# Substitutions in an antibody Fv against (S)-ureidoglycine aminohydrolase

The target was an (S)-ureidoglycine aminohydrolase cupin domain-containing protein from Pseudomonadota, or possibly one domain of it.

Target sequence: MTIQKFADVTTAELPSLDLPGIDALMKDFATQGTSGAPITFGMFRMSSGEPLAYDYEFDEYKLVLEGEIDVKDESGTTTTFTTGDVIQFAKGDKVVFSSASTGLAFYVAQR

Starting Fv: VH: QVQLVQSGAEVKKPGASVKVSCETSGYDDLYLVFSWVRQAPGHGLEWMGWIGTYSGRTNYAQKLQGRVTMTTDTSTSTAYMELRSLRSDDTAVYYCARLSNSKFSLAYWGQGTLVTVSS VL: DIQMTQSPSSVSASVGDRVTITCRASQGNIKELAWFQHKPGKAPKLLIYAASNLQSGVPSRFSGSGSGTDFTLTISSLQPEDFATYYCQQLSSSLFTFGQGTRLEIK

Backbone model:
């Protein structure tokens, strides 16, 4: 039971989601908790290309560490998040991720 | 509920072209990737290519490179597949299909369009 | 290019039987492996995604397993409506590839 270090997460190579035309990279680094309320952290990079549509089945926060990530909600409103911004997602949210260039985010999700 | 409705059956002569449409409803977002798949009589499913609706990027099966063009029209929420220089072995049912959100699988399919190429 | 080979090409079975269909990739690192059911005159129907996850609305008698290059679809107790052709399909490097299909017929 203890403190554990995950070194160099912000510079780690991230695997591609490997989806047609979508330039998105993501890796879950660790999951804590065994039932009821697991918590997972990871890294996500969204770059220019086809946008990534996503239906949230869990709550999540993303912190943008560099660049920009655009998020379009069900109302059709697109909000741009840049370094230092936090994005809140709730279970049931339907969103579209995009970027005019590239954006990197750390995330923590209840899953 | 997402629905994909394709244009009706077509009969063509060798050397002609065909353009099949696939109209989507249940969303009006242009940020989706459409895939086209065909099945010739007595054969299995064959992937033809995909098109990204936002960027217009395409990726075609190598066998069809040079003969196929995929496009979209955002104002009508419609994807198109055009196959040129038709041959008798292009006789098939042509399907459009779309990736589902978050599961990244071809969960939504059109009803299919029979294209018959005969002399 | 990745090629997907299904076995068997056809199978004859009775209602209530357990049926197993396999799919082998020519190369490893398959990112997404799906199974489809296809009946004449209808669009293909997604059964299994990501090798083992049951698509919503699909009966629990269908299951998928496998990783790497070897994947399996199992129907635990065959029903009359299950007679169809089954395809595996991979998505990797922006390419979709279908197996050649397995035709499941009534005995």

The site included a loop from Pro15 to Ile22, a stretch of loop and strand from Glu50 to Glu57, and neighbouring residues such as Met26, Lys72, Glu74 and Val96. Binder residues are marked HC (heavy chain) or LC (light chain), and unmarked residues belong to the target. Numbering runs sequentially along each chain and follows no antibody scheme.

All structures and binding effects described here were computed, not measured. Each step was compared with the parent, the best design up to that point.

## Step 1: HC phenylalanine 104 to glutamate, LC leucine 91 to threonine

Swapping in HC Glu104 and LC Thr91 gave a weaker predicted binder. In the parent, HC Phe104 in CDR-H3 lay against Leu19, Leu52 and Tyr54, and LC Leu91 in CDR-L3 against Pro20. The variant could not be placed reliably on the target. Polar side chains probably suited this hydrophobic patch poorly, although neither substitution was tested alone. Both were discarded.

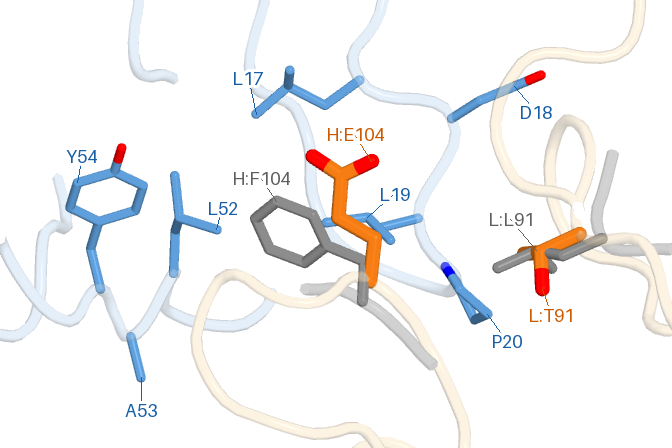
HC phenylalanine 104 to glutamate and LC leucine 91 to threonine, with old side chains gray, new ones orange and target residues, including Leu19, Pro20, Leu52 and Tyr54, blue. Throughout, dashed lines are the polar contacts of just the one model drawn; the discussion ignores those that don't recur across predictions.

## Step 2: HC glycine 52 to isoleucine, LC serine 93 to asparagine

Compared with the parent, HC Ile52 with LC Asn93 was predicted to bind better. HC Gly52 in CDR-H2 had only grazed Glu50, whereas isoleucine packed against both Glu50 and Pro20. LC Asn93 lost the serine's backbone hydrogen bond with Asp18. Elsewhere, backbone hydrogen bonds with Glu50 disappeared, while CDR-H3 gained bonds to Asp55 and Glu57. Filling the space beside Pro20 may have outweighed the losses. Both substitutions were carried forward.

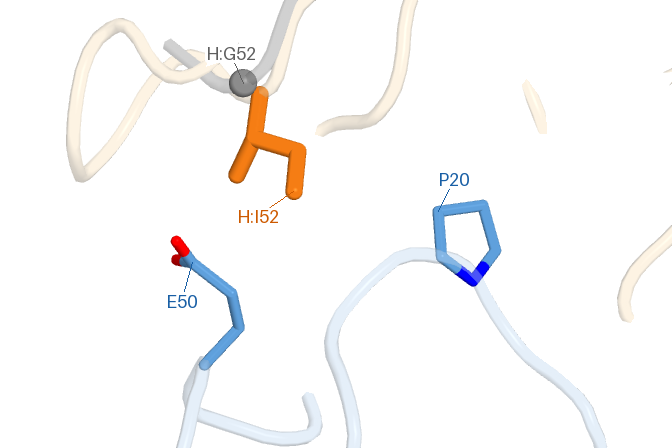
HC glycine 52 to isoleucine beside Pro20 and Glu50, with the old binder laid onto the new pose.

## Step 3: HC phenylalanine 104 to glycine, LC lysine 31 to methionine

The variant with HC Gly104 and LC Met31 was predicted to engage the target far more strongly than the parent. Glycine gave up the ring's packing and merely brushed Leu19. However, HC Asn101 now lay against Leu19 and Leu52, and HC Leu99 against Pro20, while the recently gained hydrogen bonds to Asp55 and Glu57 were lost. A small, flexible residue may have let CDR-H3 settle differently on the patch.

LC Lys31 in CDR-L1 had scarcely reached Pro15, and methionine made no consistent contact at this stage. The two effects could not be separated, and both substitutions entered the parent.

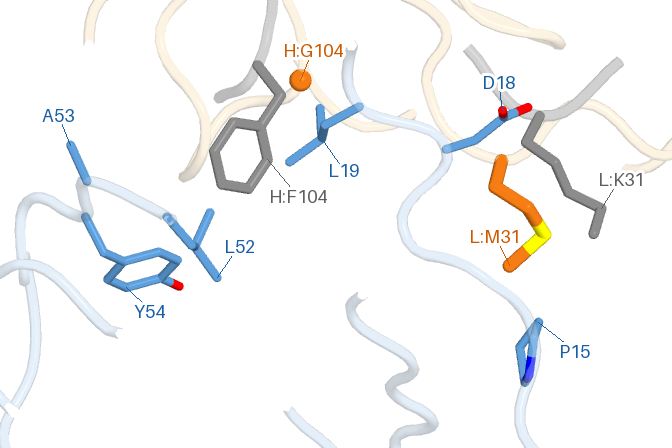
HC phenylalanine 104 to glycine and LC lysine 31 to methionine, with Pro15, Leu19, Leu52 and Tyr54.

## Step 4: HC tyrosine 31 to tryptophan, HC leucine 99 to valine

With HC Trp31 and HC Val99 swapped in, predicted binding became far weaker. In CDR-H1, tryptophan kept the packing against Pro51 and Val96 but, lacking tyrosine's hydroxyl, touched Lys72 without a hydrogen bond. The shorter valine no longer reached Pro20. Either loss could have mattered, and new hydrogen bonds from LC Ser94 to Asp18 and Leu19 evidently did not compensate. The parent was retained.

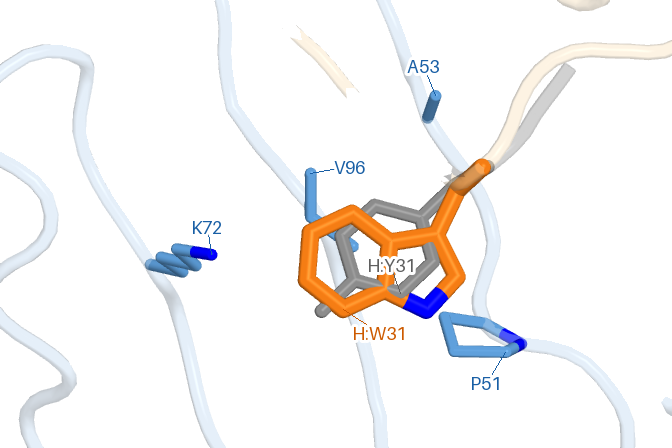
HC tyrosine 31 to tryptophan among Pro51, Ala53, Lys72 and Val96.

## Step 5: HC asparagine 101 to threonine, HC lysine 103 to arginine

Against the parent, HC Thr101 with HC Arg103 was computed to be far worse. Local contacts did not explain this: threonine still met Leu19 and Leu52 and bonded to the Ala53 backbone, and arginine preserved the salt bridge with Glu57. Farther away, HC Tyr31 left Lys72 and Val96 for Pro20, Ile22 and Glu50, suggesting a wider disturbance. Neither substitution was kept.

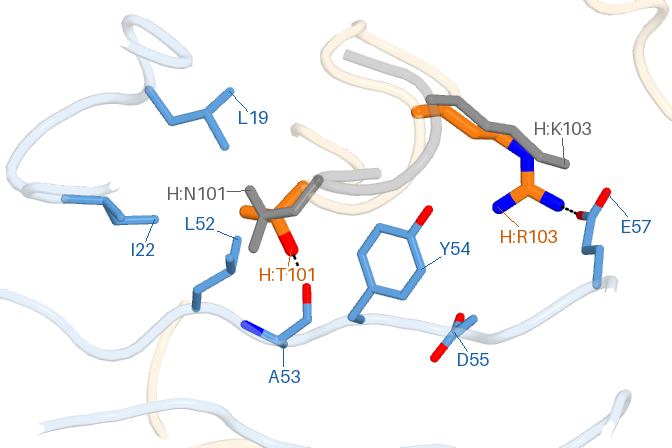
HC asparagine 101 to threonine and HC lysine 103 to arginine, with Leu19, Leu52, Ala53 and Glu57.

## Step 6: HC asparagine 101 to tyrosine, LC glutamate 32 to methionine

The variant with HC Tyr101 and LC Met32 was modelled as engaging the target about as strongly as the parent. Tyrosine kept Leu19 and Leu52, extended the packing to Pro20, Ile22 and Ala53, and bonded to the backbone of Pro20 instead of Ala53. LC Met32 lost a marginal contact with Leu17. LC Tyr49 gained a hydrogen bond to Glu57, but HC Arg57 lost its salt bridge with Glu50. Gains and losses apparently balanced, and the parent stood.

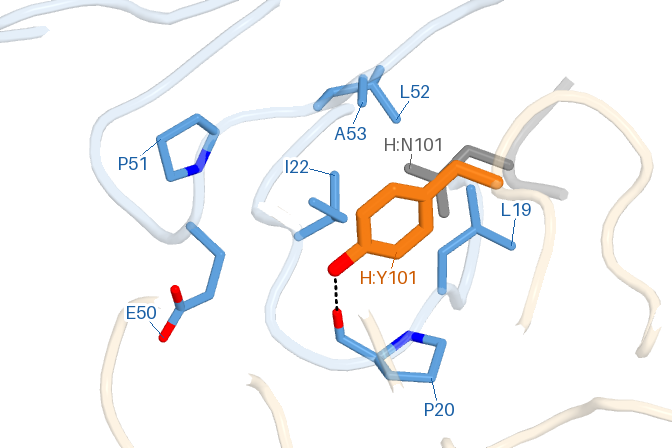
HC asparagine 101 to tyrosine near Leu19, Pro20, Ile22, Leu52 and Ala53.

## Step 7: HC serine 102 to phenylalanine, LC serine 94 to phenylalanine

Introducing HC Phe102 and LC Phe94 left a far weaker predicted binder. HC Ser102 had rested against Tyr54, and LC Ser94 had skimmed Asp18, Pro20 and Gly21. No dependable arrangement of the new complex emerged, so crowding by one or both rings was only a plausible explanation. Both serines stayed.

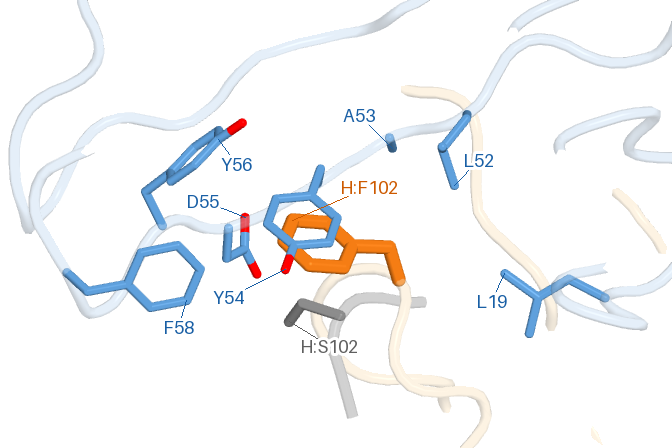
HC serine 102 to phenylalanine near Tyr54, Asp55 and Tyr56, with the variant laid onto the parent's pose.

## Step 8: LC serine 92 to leucine

Relative to the parent, LC Leu92 improved predicted binding. Like serine, it made only glancing contact with Asp18, so its own contacts did not explain the gain. Elsewhere, LC Ile30 began to pack against Leu17 and Met26, and the framework residue LC Tyr49 bonded to Glu57. Leucine may have acted indirectly by helping to position CDR-L1. It was carried forward.

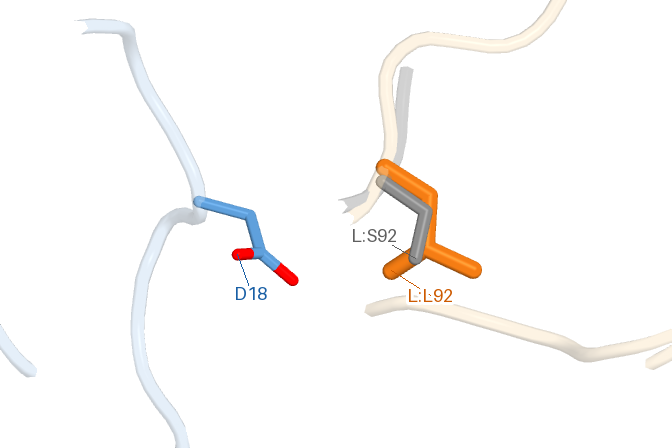
LC serine 92 to leucine beside Asp18.

## Step 9: HC glycine 104 to proline, LC isoleucine 30 to aspartate

The variant with HC Pro104 and LC Asp30 was predicted to engage the target far less strongly than the parent. Proline made fuller contact with Leu19 than glycine had, but aspartate lost the packing against Leu17 and Met26. A stiffened CDR-H3, a charge facing hydrophobic residues, or both could have been responsible. The pair was dropped.

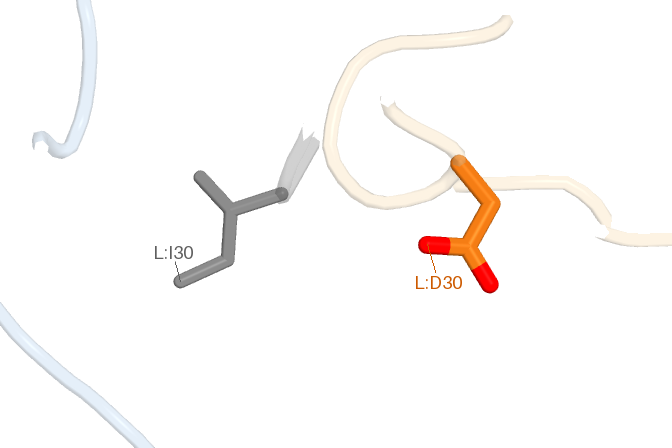
LC isoleucine 30 to aspartate, with the old binder laid onto the new pose and no target residue close enough to draw.

## Step 10: HC valine 33 to isoleucine, HC glycine 104 to proline

Swapping in HC Ile33 and HC Pro104 made modelled binding far weaker. Isoleucine kept valine's contact with Pro20, and proline lay against Leu19, but the Fv shifted on the target. HC Asn101 lost Leu19, Leu52 and its bond to the Ala53 backbone, packing against Ala53 and Asp55 instead. This undid much of the arrangement seen in step 3, a likely cause of the decline. The parent was unchanged.

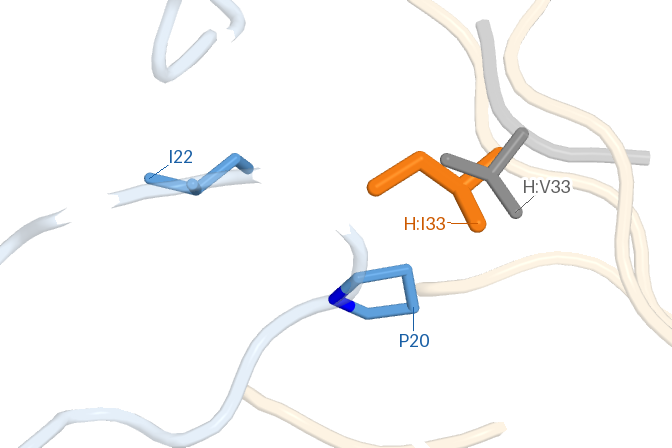
HC valine 33 to isoleucine beside Pro20 and Ile22.

## Step 11: HC asparagine 101 to threonine

Set against the parent, HC Thr101 alone was predicted to be far worse. It retained Leu19 and the bond to Ala53 but lost Leu52. The pose shifted, HC Tyr31 again left Lys72 and Val96, and HC Ile52 lost Glu50. Threonine thus needed no help from the arginine of step 5 to do harm, and it was rejected. Since the larger tyrosine had been tolerated in step 6, branching next to the backbone was a likelier cause than bulk.

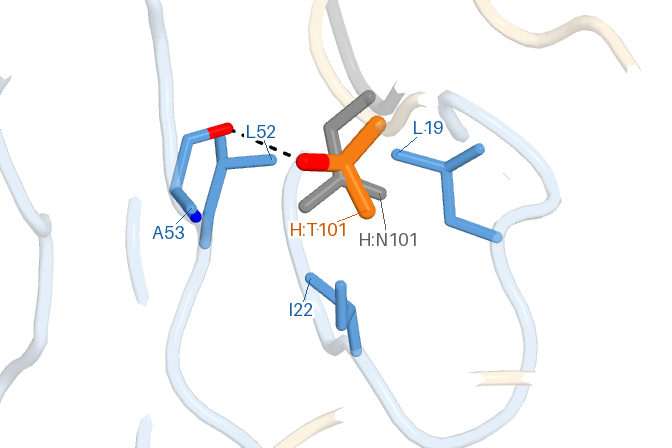
HC asparagine 101 to threonine with Leu19, Ile22, Leu52 and Ala53.

## Step 12: HC glycine 104 to proline

The HC Pro104 variant was computed to engage the target far less strongly than the parent. Glycine had lightly touched Leu19, whereas this variant had no reliable binding pose. Proline restricts the backbone and lacks an amide hydrogen, so it probably prevented a loop shape that glycine allowed. Proline alone could therefore have accounted for steps 9 and 10. Glycine was retained.

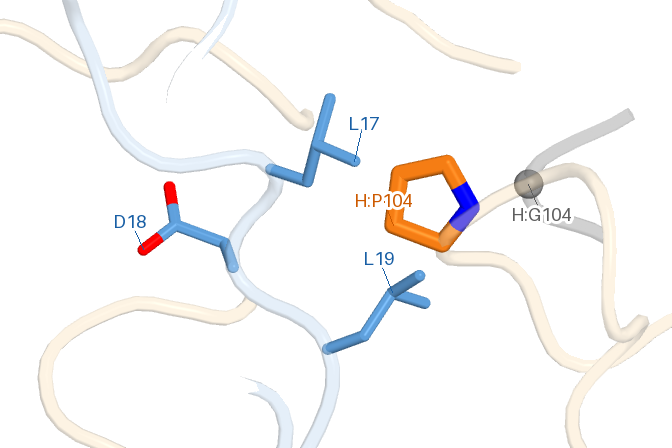
HC glycine 104 to proline near Leu17, Asp18 and Leu19.

## Step 13: HC valine 33 to isoleucine

With only HC Ile33 swapped in, the Fv ended up a weaker predicted binder. Both side chains packed against Pro20 from CDR-H1, but the bond between LC Tyr49 and Glu57 disappeared. The extra carbon may have strained an already close fit, although the local contacts did not show this. Valine stayed.

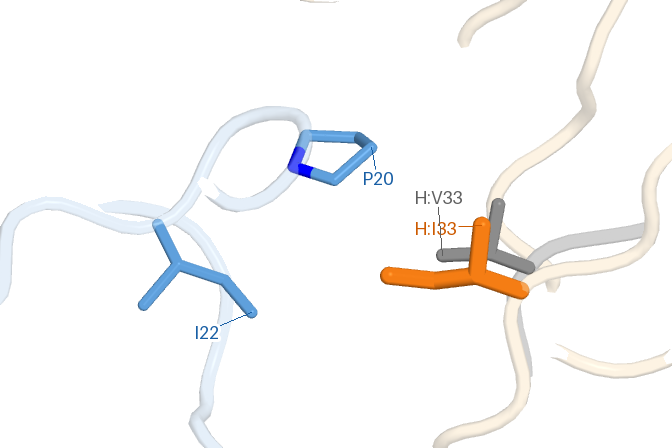
HC valine 33 to isoleucine with Pro20 and Ile22.

## Step 14: HC asparagine 101 to threonine, LC isoleucine 30 to aspartate

Compared with the parent, HC Thr101 with LC Asp30 gave far worse predicted binding. Threonine preserved asparagine's contacts, yet HC Tyr31 moved away from Lys72 and Val96, as in steps 5 and 11. Aspartate again lost Leu17 and Met26, but its own cost remained uncertain because threonine was so damaging alone. Neither was adopted.

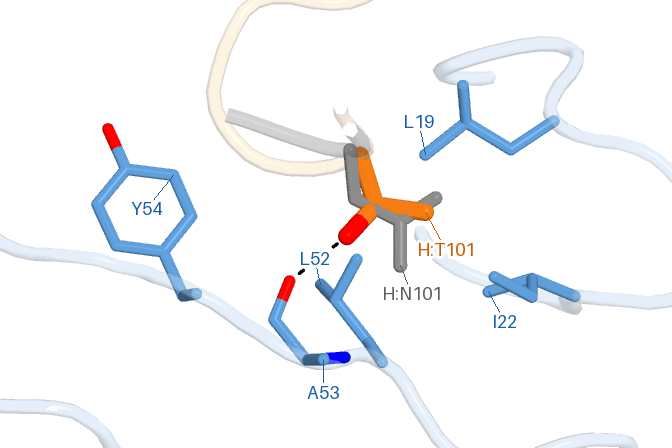
HC asparagine 101 to threonine near Leu19, Ile22, Leu52, Ala53 and Tyr54.

## Step 15: HC tyrosine 27 to phenylalanine, LC leucine 91 to phenylalanine

The variant with HC Phe27 and LC Phe91 was predicted to engage the target far less strongly than the parent. HC Phe27 in CDR-H1 spread across Asp73, Glu74 and Lys94 to Val96 but lost tyrosine's hydrogen bond to the Glu74 backbone. LC Phe91 added Asp18 and Pro20 to leucine's contact with Leu19, while LC Ile30 came away from Leu17 and Met26. Broader packing apparently could not replace the lost interactions, and the parent was kept.

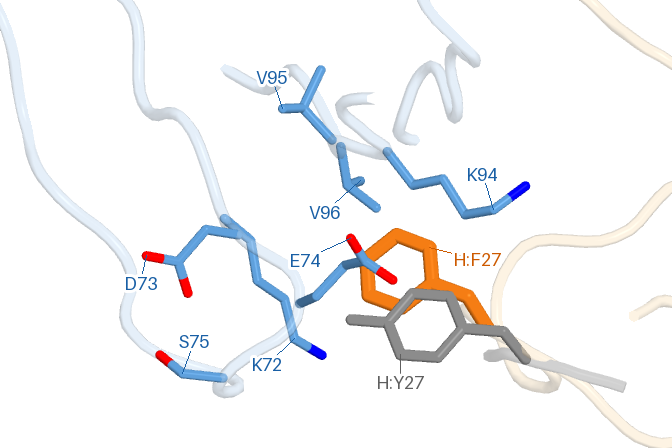
HC tyrosine 27 to phenylalanine among Asp73, Glu74, Lys94, Val95 and Val96.

## The resulting Fv and its interface

The best design was the one from step 8, which carried HC Ile52, HC Gly104, LC Met31, LC Leu92 and LC Asn93. It was predicted to bind far better than the starting Fv, and its interface was modelled with confidence.

Final Fv: VH: QVQLVQSGAEVKKPGASVKVSCETSGYDDLYLVFSWVRQAPGHGLEWMGWIITYSGRTNYAQKLQGRVTMTTDTSTSTAYMELRSLRSDDTAVYYCARLSNSKGSLAYWGQGTLVTVSS VL: DIQMTQSPSSVSASVGDRVTITCRASQGNIMELAWFQHKPGKAPKLLIYAASNLQSGVPSRFSGSGSGTDFTLTISSLQPEDFATYYCQQLLNSLFTFGQGTRLEIK

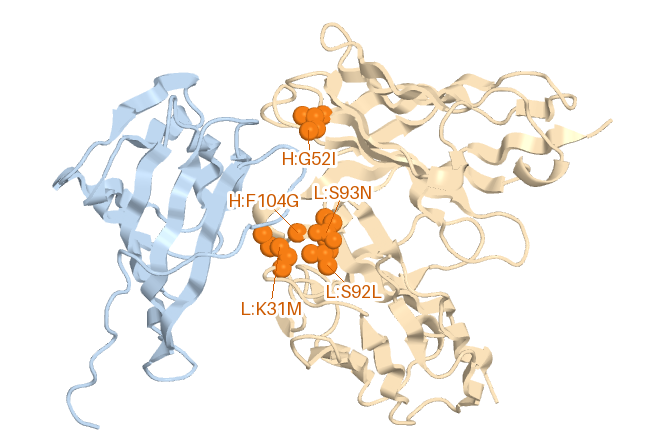
The whole final complex, with the target pale blue, the binder pale orange and side chains that differ from the start as orange spheres.

The predictions favored close hydrophobic packing around the target's Leu17 to Pro20 segment. HC Val33, HC Trp50, HC Ile52 and HC Leu99 surrounded Pro20, and LC Leu91 met Leu19. LC Ile30 covered Leu17 and Met26, apparently helped by leucine at LC 92, and in the final model LC Met31 reached Leu17 and Leu19.

Around this core, the favored design placed side chains able to make polar bonds: HC Tyr27 to the Glu74 backbone, HC Tyr31 to Lys72, HC Ser55 to Glu50, and HC Lys103 and LC Tyr49 to Glu57. In CDR-H3, it used asparagine at HC 101 to span Leu19, Leu52 and the Ala53 backbone, a small serine at HC 102 against Tyr54, and a flexible glycine at HC 104.

The predictions argued most clearly against threonine at HC 101, proline at HC 104 and, less severely, isoleucine at HC 33, each tested alone. Paired substitutions suggested, with less certainty, avoiding charges against the hydrophobic patches, a shorter side chain at HC 99, loss of the tyrosine hydroxyls at HC 27 and HC 31, and aromatic rings at HC 102, LC 91 or LC 94.